The binder covers a patch of the copper chaperone PCu(A)C from Streptomyces made of β-strands and their neighboring loops, where methionines lie among threonines, lysines and histidines.

The target sequence is MNRHTTLAVALTLTAGLTLAGCGGDSVPRIEVADPYMPQPVTQQMAGAYLTVKNNGDTAEKLTEVTSNLAKTITIHKTVGNKMEQVESLPVPANGTLRLSHGGNHLMFMGLKSKPAKGDVFTVTLHFAAADPVRVQIPVKAADYQPKH

The starting design, a 71-residue minibinder, is MIFIFLYEDGTYDIIEYNEDTGKQIKVKIKANSVKELIKKLFKKYKEPIAVVRTINGIFDVEEIPYNEDFQ

Folding the sequences together gives this model.
Amino acid sequence: MNRHTTLAVALTLTAGLTLAGCGGDSVPRIEVADPYMPQPVTQQMAGAYLTVKNNGDTAEKLTEVTSNLAKTITIHKTVGNKMEQVESLPVPANGTLRLSHGGNHLMFMGLKSKPAKGDVFTVTLHFAAADPVRVQIPVKAADYQPKH
Amino acid sequence: MIFIFLYEDGTYDIIEYNEDTGKQIKVKIKANSVKELIKKLFKKYKEPIAVVRTINGIFDVEEIPYNEDFQ
């Protein structure tokens, strides 16, 4: 129940009806799979990849990623073989958002130290409605590519 | 620091990245070669440059320290 609802102005004769409005305030269940970072060549920039699964019936958005490893982490998509920074990426209801080589990805800039193969670091994924999710990301060999 | 993102079609994007604040500013500078671009950026910003390419899905980053005599 959202007590800070602005619905108070838009008078809803349905105050309390509620479960018929079943999708309005639901918080999607989020799972994260297959996180990794290929060991970066320099401290200036690194990429990271993972899959977000939305088990809820309501669409979600990945809106921000934070970590103590870097001052700036940005969300990118690939359009025509070029990277494009975006403010968010959708996570479809009962679907997935895949971050992968040549596709959507996270970009870390201003790394505080150079990650090495075998290191593990934590990021926090932030969503439009769901609670933040903490993810441990292993650093892999620079040429690592997962098999599916 | 200045980031040059080089794409396979010969186009590029340039970001001035403020390491103290984490702010990114898009930069538009025309050049006929990567070498000319670097020279112009050194003259204007006097900062190190990172040249970024994607090779087989991996970021290849070459860091070029500031050099006022860059050729």
């Amino acid at each position: 129940m959202n007590r800070h609802t602005t619905l108070a102005v838009a008078l809803t004769l349905t105050a309390g009806l509620t479960l018929a409005g079943c999708g309005g305030d639901s918080v999607p269940r989020i799972e994260v799979a297959d996180p990794y970072m290929p060991q970066p060549v320099t401290q200036q920039m690194a990429g990271a990849y993972l899959t977000v699964k939305n088990n809820g019936d309501t669409a979600e958005k990945l809106t921000e990623v934070t970590s103590n490893l870097a001052k700036t982490i940005t969300i990118h998509k690939t359009v025509g073989n070029k990277m494009e920074q975006v403010e968010s990426l959708p996570v479809p209801a009962n679907g997935t958002l895949r971050l992968s080589h040549g596709g959507n990805h996270l970009m870390f800039m201003g790394l505080k130290s150079k990650p090495a193969k075998g290191d593990v670091f934590t990021v926090t994924l932030h969503f439009a409605a769901a609670d933040p999710v903490r993810v441990q990301i292993p650093v892999k060999a620079a040429d690592y590519q997962p098999k599916h | 620091m200045i980031f040059i993102f080089l794409y396979e079609d010969g186009t590029y994007d340039i970001i001035e990245y403020n390491e103290d604040t984490g702010k990114q500013i898009k930069v538009k500078i025309k050049a006929n070669s990567v070498k000319e671009l670097i020279k112009k950026l050194f003259k204007k910003y006097k900062e190190p440059i990172a040249v970024v390419r994607t090779i087989n899905g991996i970021f290849d980053v070459e860091e070029i320290p500031y050099n006022e005599d860059f050729q």

All structures and binding outcomes here come from computation, not experiment. Each design modifies the current lead, initially the starting sequence. Substitutions always refer to the binder.

We begin with Y17F. The binder's Tyr17, on strand 2, rests against the target's Thr72, Met109 and Gly110, hydrogen-bonding to Thr72 and the Met109 backbone. The variant is predicted to be on par with the lead, which stays. Phe17 loses the hydrogen bonds but covers the same patch plus Lys71, suggesting that the ring matters more than the hydroxyl.

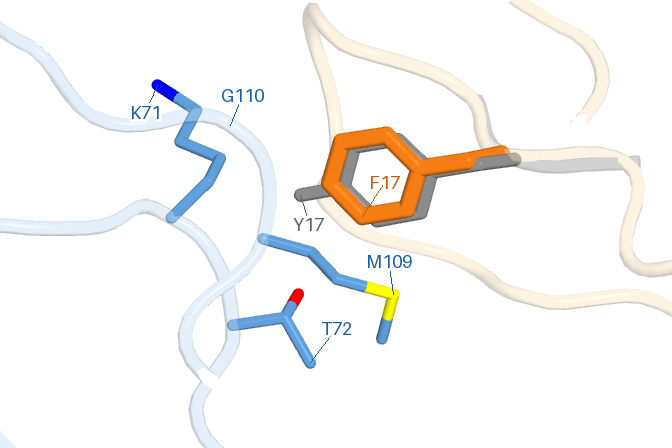
Y17F beside Lys71, Thr72, Met109 and Gly110, with the old side chain gray, the new one orange and target residues blue. Dashes in these pictures mark polar contacts in a single prediction; a bond that most other predictions lack is treated as absent in the text.

Next comes M1N/E19L. Met1, on strand 1, touches the target's Gln44, while the loop residue Glu19 makes a backbone hydrogen bond to Lys71. In the model, this binder underperforms the lead. It has no reliable pose, so contacts cannot explain the drop or assign it to either substitution.

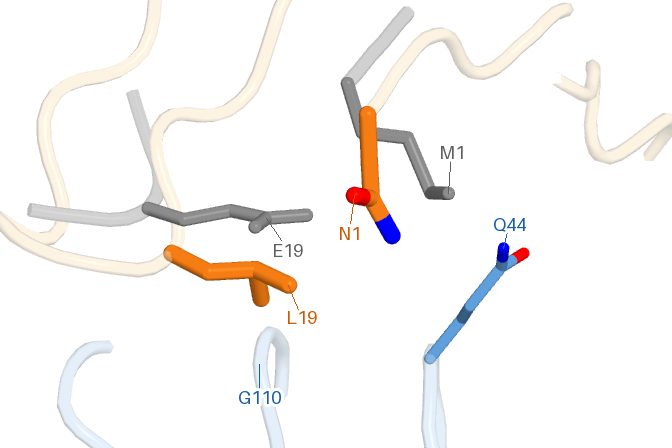
M1N/E19L with the target's Gln44 and Gly110.

Y17S puts a small polar residue in place of the tyrosine lying over the target's Thr72, Met109 and Gly110. With this change, the binder is expected to bind far worse. No placement is trustworthy, but since phenylalanine is tolerated, the missing ring is the likely cause.

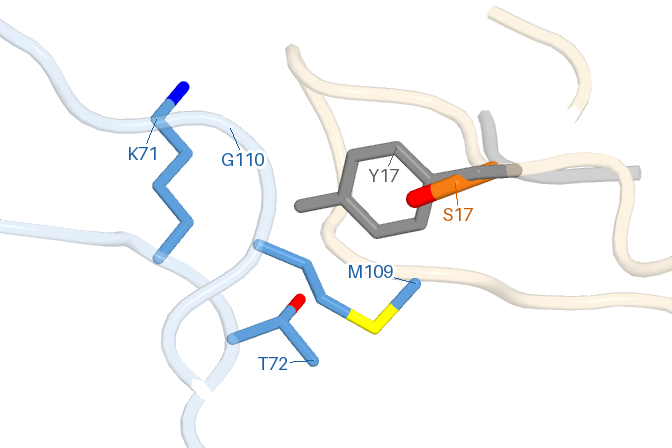
Y17S with the target's Lys71, Thr72, Met109 and Gly110.

F59L/E63R alters strand 5. Phe59 nestles among the target's Met45, Gly47, Met83, His105 and Met107, and Glu63 hydrogen-bonds to Gln44. The variant shows reduced predicted binding. Leu59 retains only Met83, Arg63 just grazes Thr42 and Gln44, and the salt bridge from the binder's Asp9 to Lys82 disappears. Either substitution could be responsible.

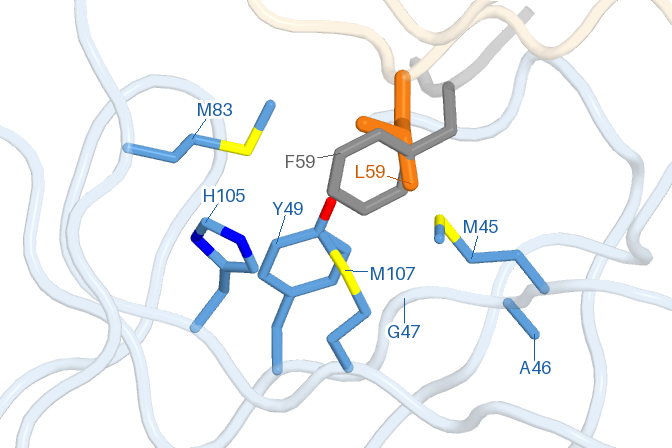
F59L amid the target's Met45, Gly47, Met83, His105 and Met107.

I58V/F59L pairs the same replacement of Phe59 with a trim to Ile58, which only brushes the target's His101 and Ala142. The pair probably leaves the binder holding less tightly, according to the model. Val58 remains peripheral, Leu59 reaches just Met83 and Met107, and the Asp9 salt bridge is again lost. Leucine, common to both designs, may fill this site less well than a broad ring, though it is never tested alone.

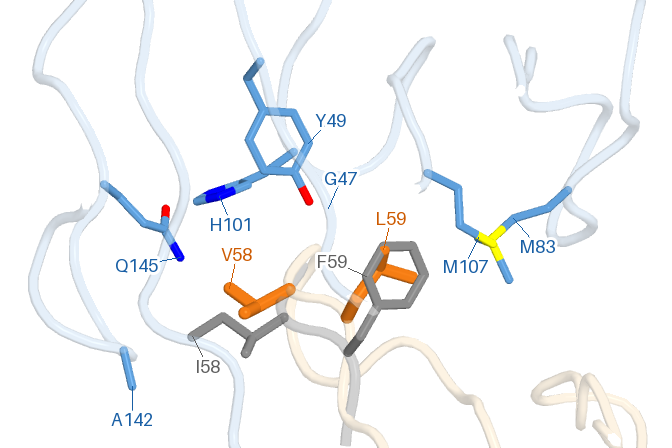
I58V/F59L near the target's Met83, His101, Met107 and Ala142.

Y17W/Q24I changes the tyrosine over the target's Thr72, Met109 and Gly110, along with Gln24, a strand 3 residue touching Met109. The prediction is tighter binding, and this becomes the current lead, with both substitutions carried forward. Trp17 covers the old patch plus Lys71 and still hydrogen-bonds to Thr72, while Ile24 meets both Thr72 and Met109. More nonpolar surface around that methionine plausibly helps, but the credit cannot be divided.

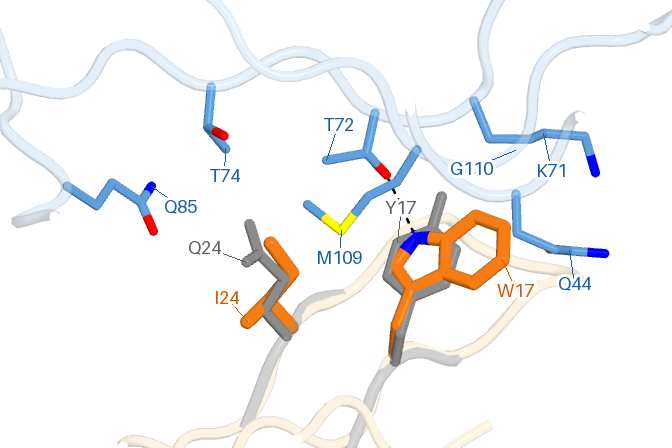
Y17W/Q24I around the target's Lys71, Thr72, Met109 and Gly110.

I58E adds charge where isoleucine skims the target's Tyr49, His101 and Ala142. This binder performs like the lead in the calculation and is not kept. Glu58 leans on His101, while the binder's Gly57 loses a backbone hydrogen bond to Tyr49. The position seems peripheral enough to accept a charge.

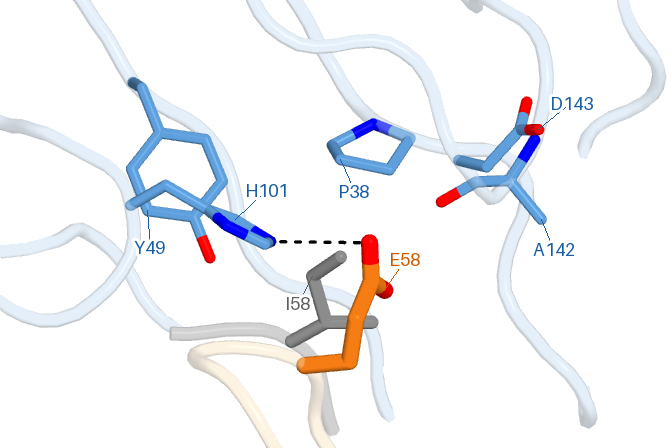
I58E near the target's Tyr49, His101 and Ala142.

I15R replaces a strand 2 isoleucine that scarcely reaches the target's Met109. The binder should bind about equally well, by the prediction, so the lead stands. Arg15 hydrogen-bonds to His76, a gain perhaps offset by the cost of taking polar groups out of water.

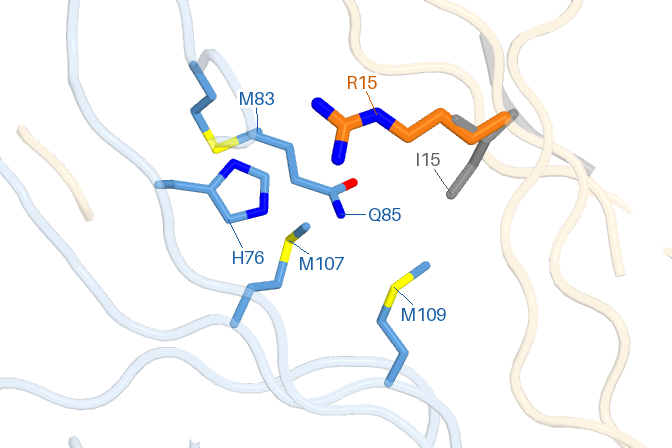
I15R with the target's His76 and Met109.

In F3Y/D20E, the residues replaced are Phe3, which lies on strand 1 against the target's Met45 and Met109, and Asp20, a loop residue in faint contact with Lys71. Computed binding is essentially unchanged, and neither is kept. Tyr3 holds both methionines, and Glu20 makes a backbone hydrogen bond to Lys71. Both swaps largely preserve the chemistry, which may explain the tie.

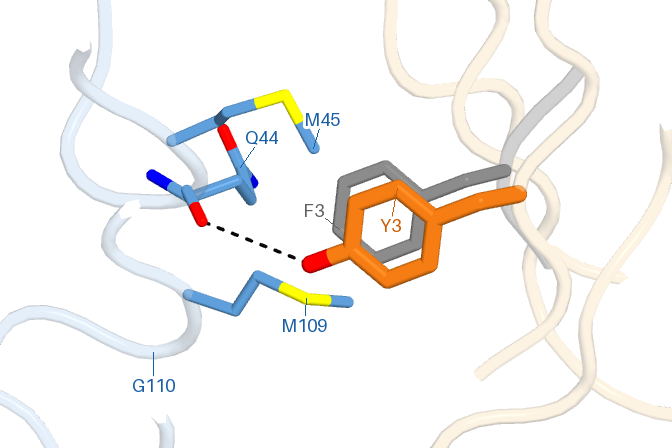
F3Y beside the target's Met45 and Met109.

Y7I replaces a strand 1 tyrosine that lies along the target's Lys82 and hydrogen-bonds to the Met83 backbone. The modelled result is a looser hold. Ile7 still touches Lys82, but the hydrogen bond is gone, and the binder's Phe5 loses contact with Met83. Tyrosine's reach and hydroxyl may help seat this strand.

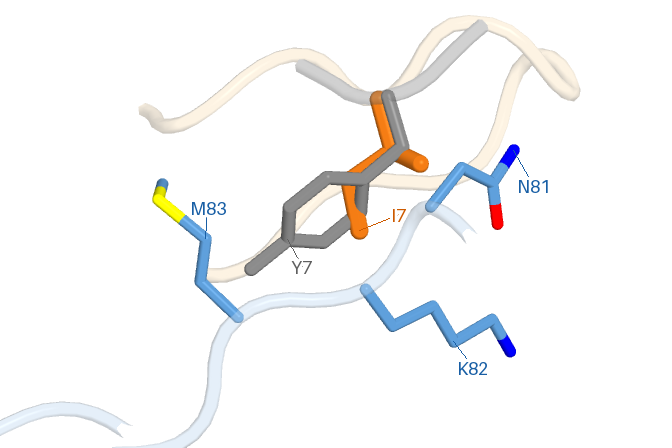
Y7I with the target's Asn81, Lys82 and Met83.

F3S/E8N changes the ring between the target's Met45 and Met109, and a loop glutamate that hardly meets Asn81. Binding is predicted to be far weaker than the lead's. Ser3 only grazes Met45, and Asn8 has no lasting contact. The binder's Tyr7 and Gly22 lose hydrogen bonds, although Glu19 gains a salt bridge to Lys71. Uncovering the methionines is the likelier cause, but the pair does not isolate it.

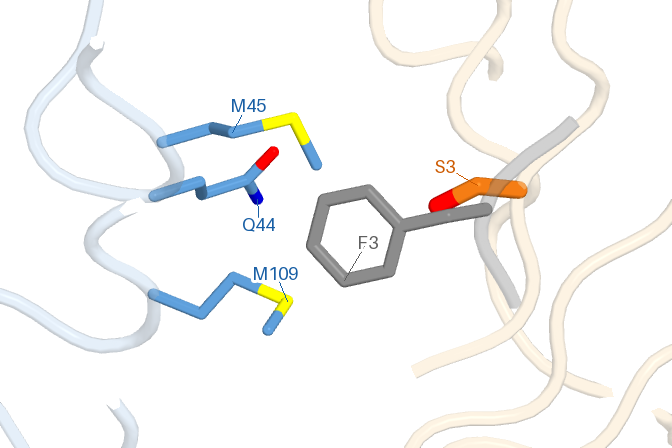
F3S with the target's Gln44, Met45 and Met109.

I24L swaps the isoleucine against the target's Thr72 and Met109 for its isomer. This binder underperforms the lead computationally. Leu24 keeps Met109 but trades Thr72 for Thr74. Shape evidently counts, and isoleucine's branch near the backbone may better suit both the strand and this surface.

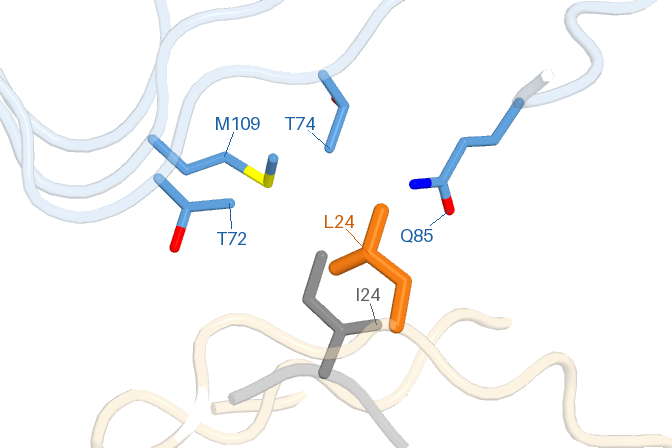
I24L with the target's Thr72, Thr74 and Met109.

F59P replaces the ring surrounded by the target's Met45, Ala46, Gly47, Met83, His105 and Met107. The binder is expected to bind worse. Pro59 makes only glancing contact with Tyr49 and Met107, and the binder's Phe5 loses Met107. As with leucine, the site is probably underfilled, and proline may also disturb the strand.

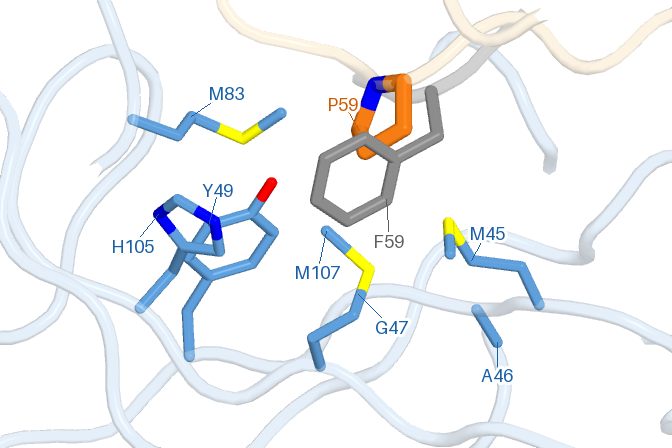
F59P amid the target's Met45, Gly47, Tyr49, Met83, His105 and Met107.

T54A/V61A shortens Thr54 on strand 4, which brushes the target's Met83, and Val61 on strand 5, which lightly touches Val41, Thr42 and Met45. Predicted binding falls sharply, and no dependable pose emerges. Such faint contacts do not explain the loss; these strand-favoring residues might instead support the binder's own sheet.

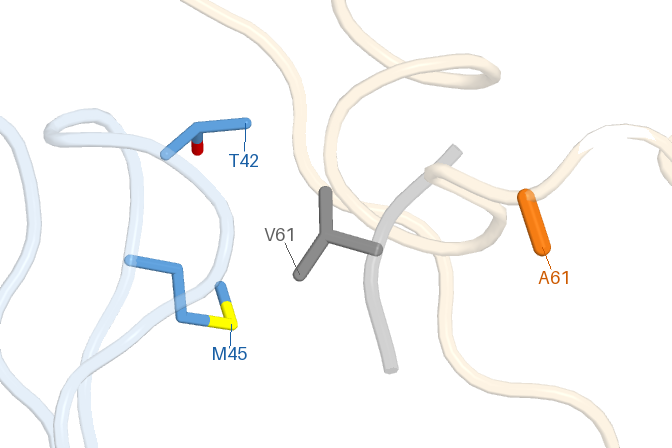
V61A, laid onto the earlier design's pose, with the target's Thr42 and Met45.

A50L enlarges a strand 4 alanine that has no consistent target contact. The model suggests a tighter hold, so this becomes the current lead and Leu50 is retained. It reaches the target's Gln44, presumably filling space that alanine leaves open.

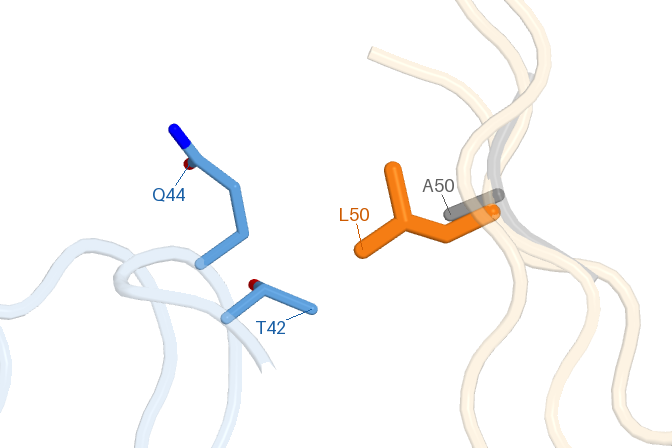
A50L beside the target's Thr42 and Gln44.

V61P replaces the valine, which in this lead rests against the target's Thr42. The variant is predicted to bind more tightly and takes the lead. Pro61 contacts Val41 instead. Its ring may offer a compact nonpolar surface and a backbone rigidity that alanine lacks, though the contact shift alone does not settle the reason.

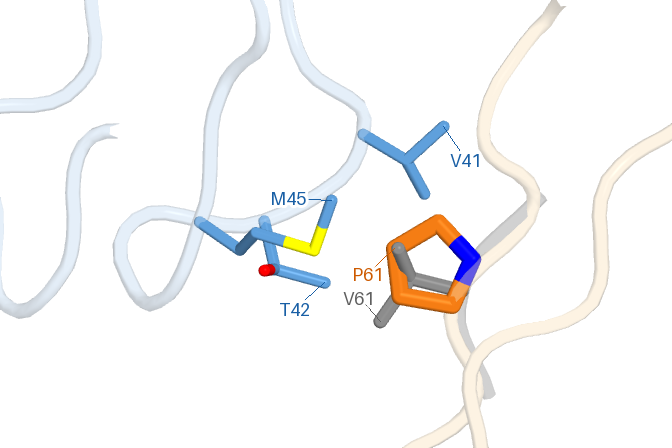
V61P with the target's Val41, Thr42 and Met45.

The best design overall carries Y17W/Q24I/A50L/V61P. It is predicted to bind far better than the start, with a confidently modelled interface in which Leu50 lies against the target's Met45.

Its sequence is MIFIFLYEDGTYDIIEWNEDTGKIIKVKIKANSVKELIKKLFKKYKEPILVVRTINGIFDPEEIPYNEDFQ

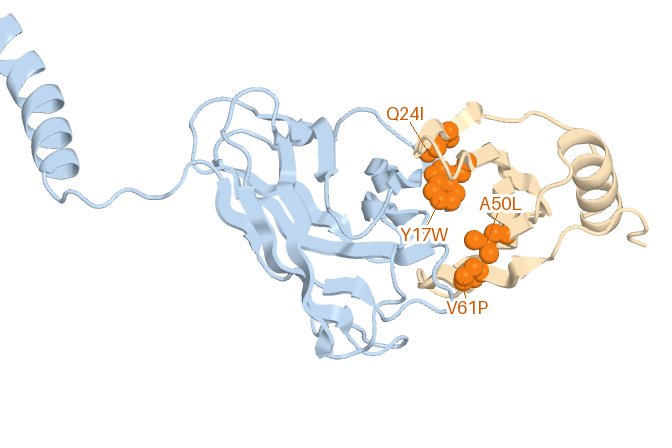
The final complex, with the target pale blue, the binder pale orange and side chains that differ from the start as orange spheres.

The predictions favor a binder that covers the target's Met45, Met83, Met107 and Met109 with well-fitted nonpolar side chains. Aromatic residues carry much of the interface: phenylalanine or tyrosine at binder position 3, phenylalanine at 5 and 59, and a large ring at 17, best as tryptophan alongside Ile24. Leu50, Val52 and Pro61 extend the coverage around the target's Met45 and Val41. On the polar side, the models favor tyrosine at 7 for its bond to the Met83 backbone, and retain hydrogen bonds to Thr72, Lys82 and His101.

The same predictions argue against shrinking the rings at 3, 7, 17 and 59, using leucine at 24, or cutting both 54 and 61 to alanine. Charges at positions 15 and 58 are tolerated but bring no computed gain.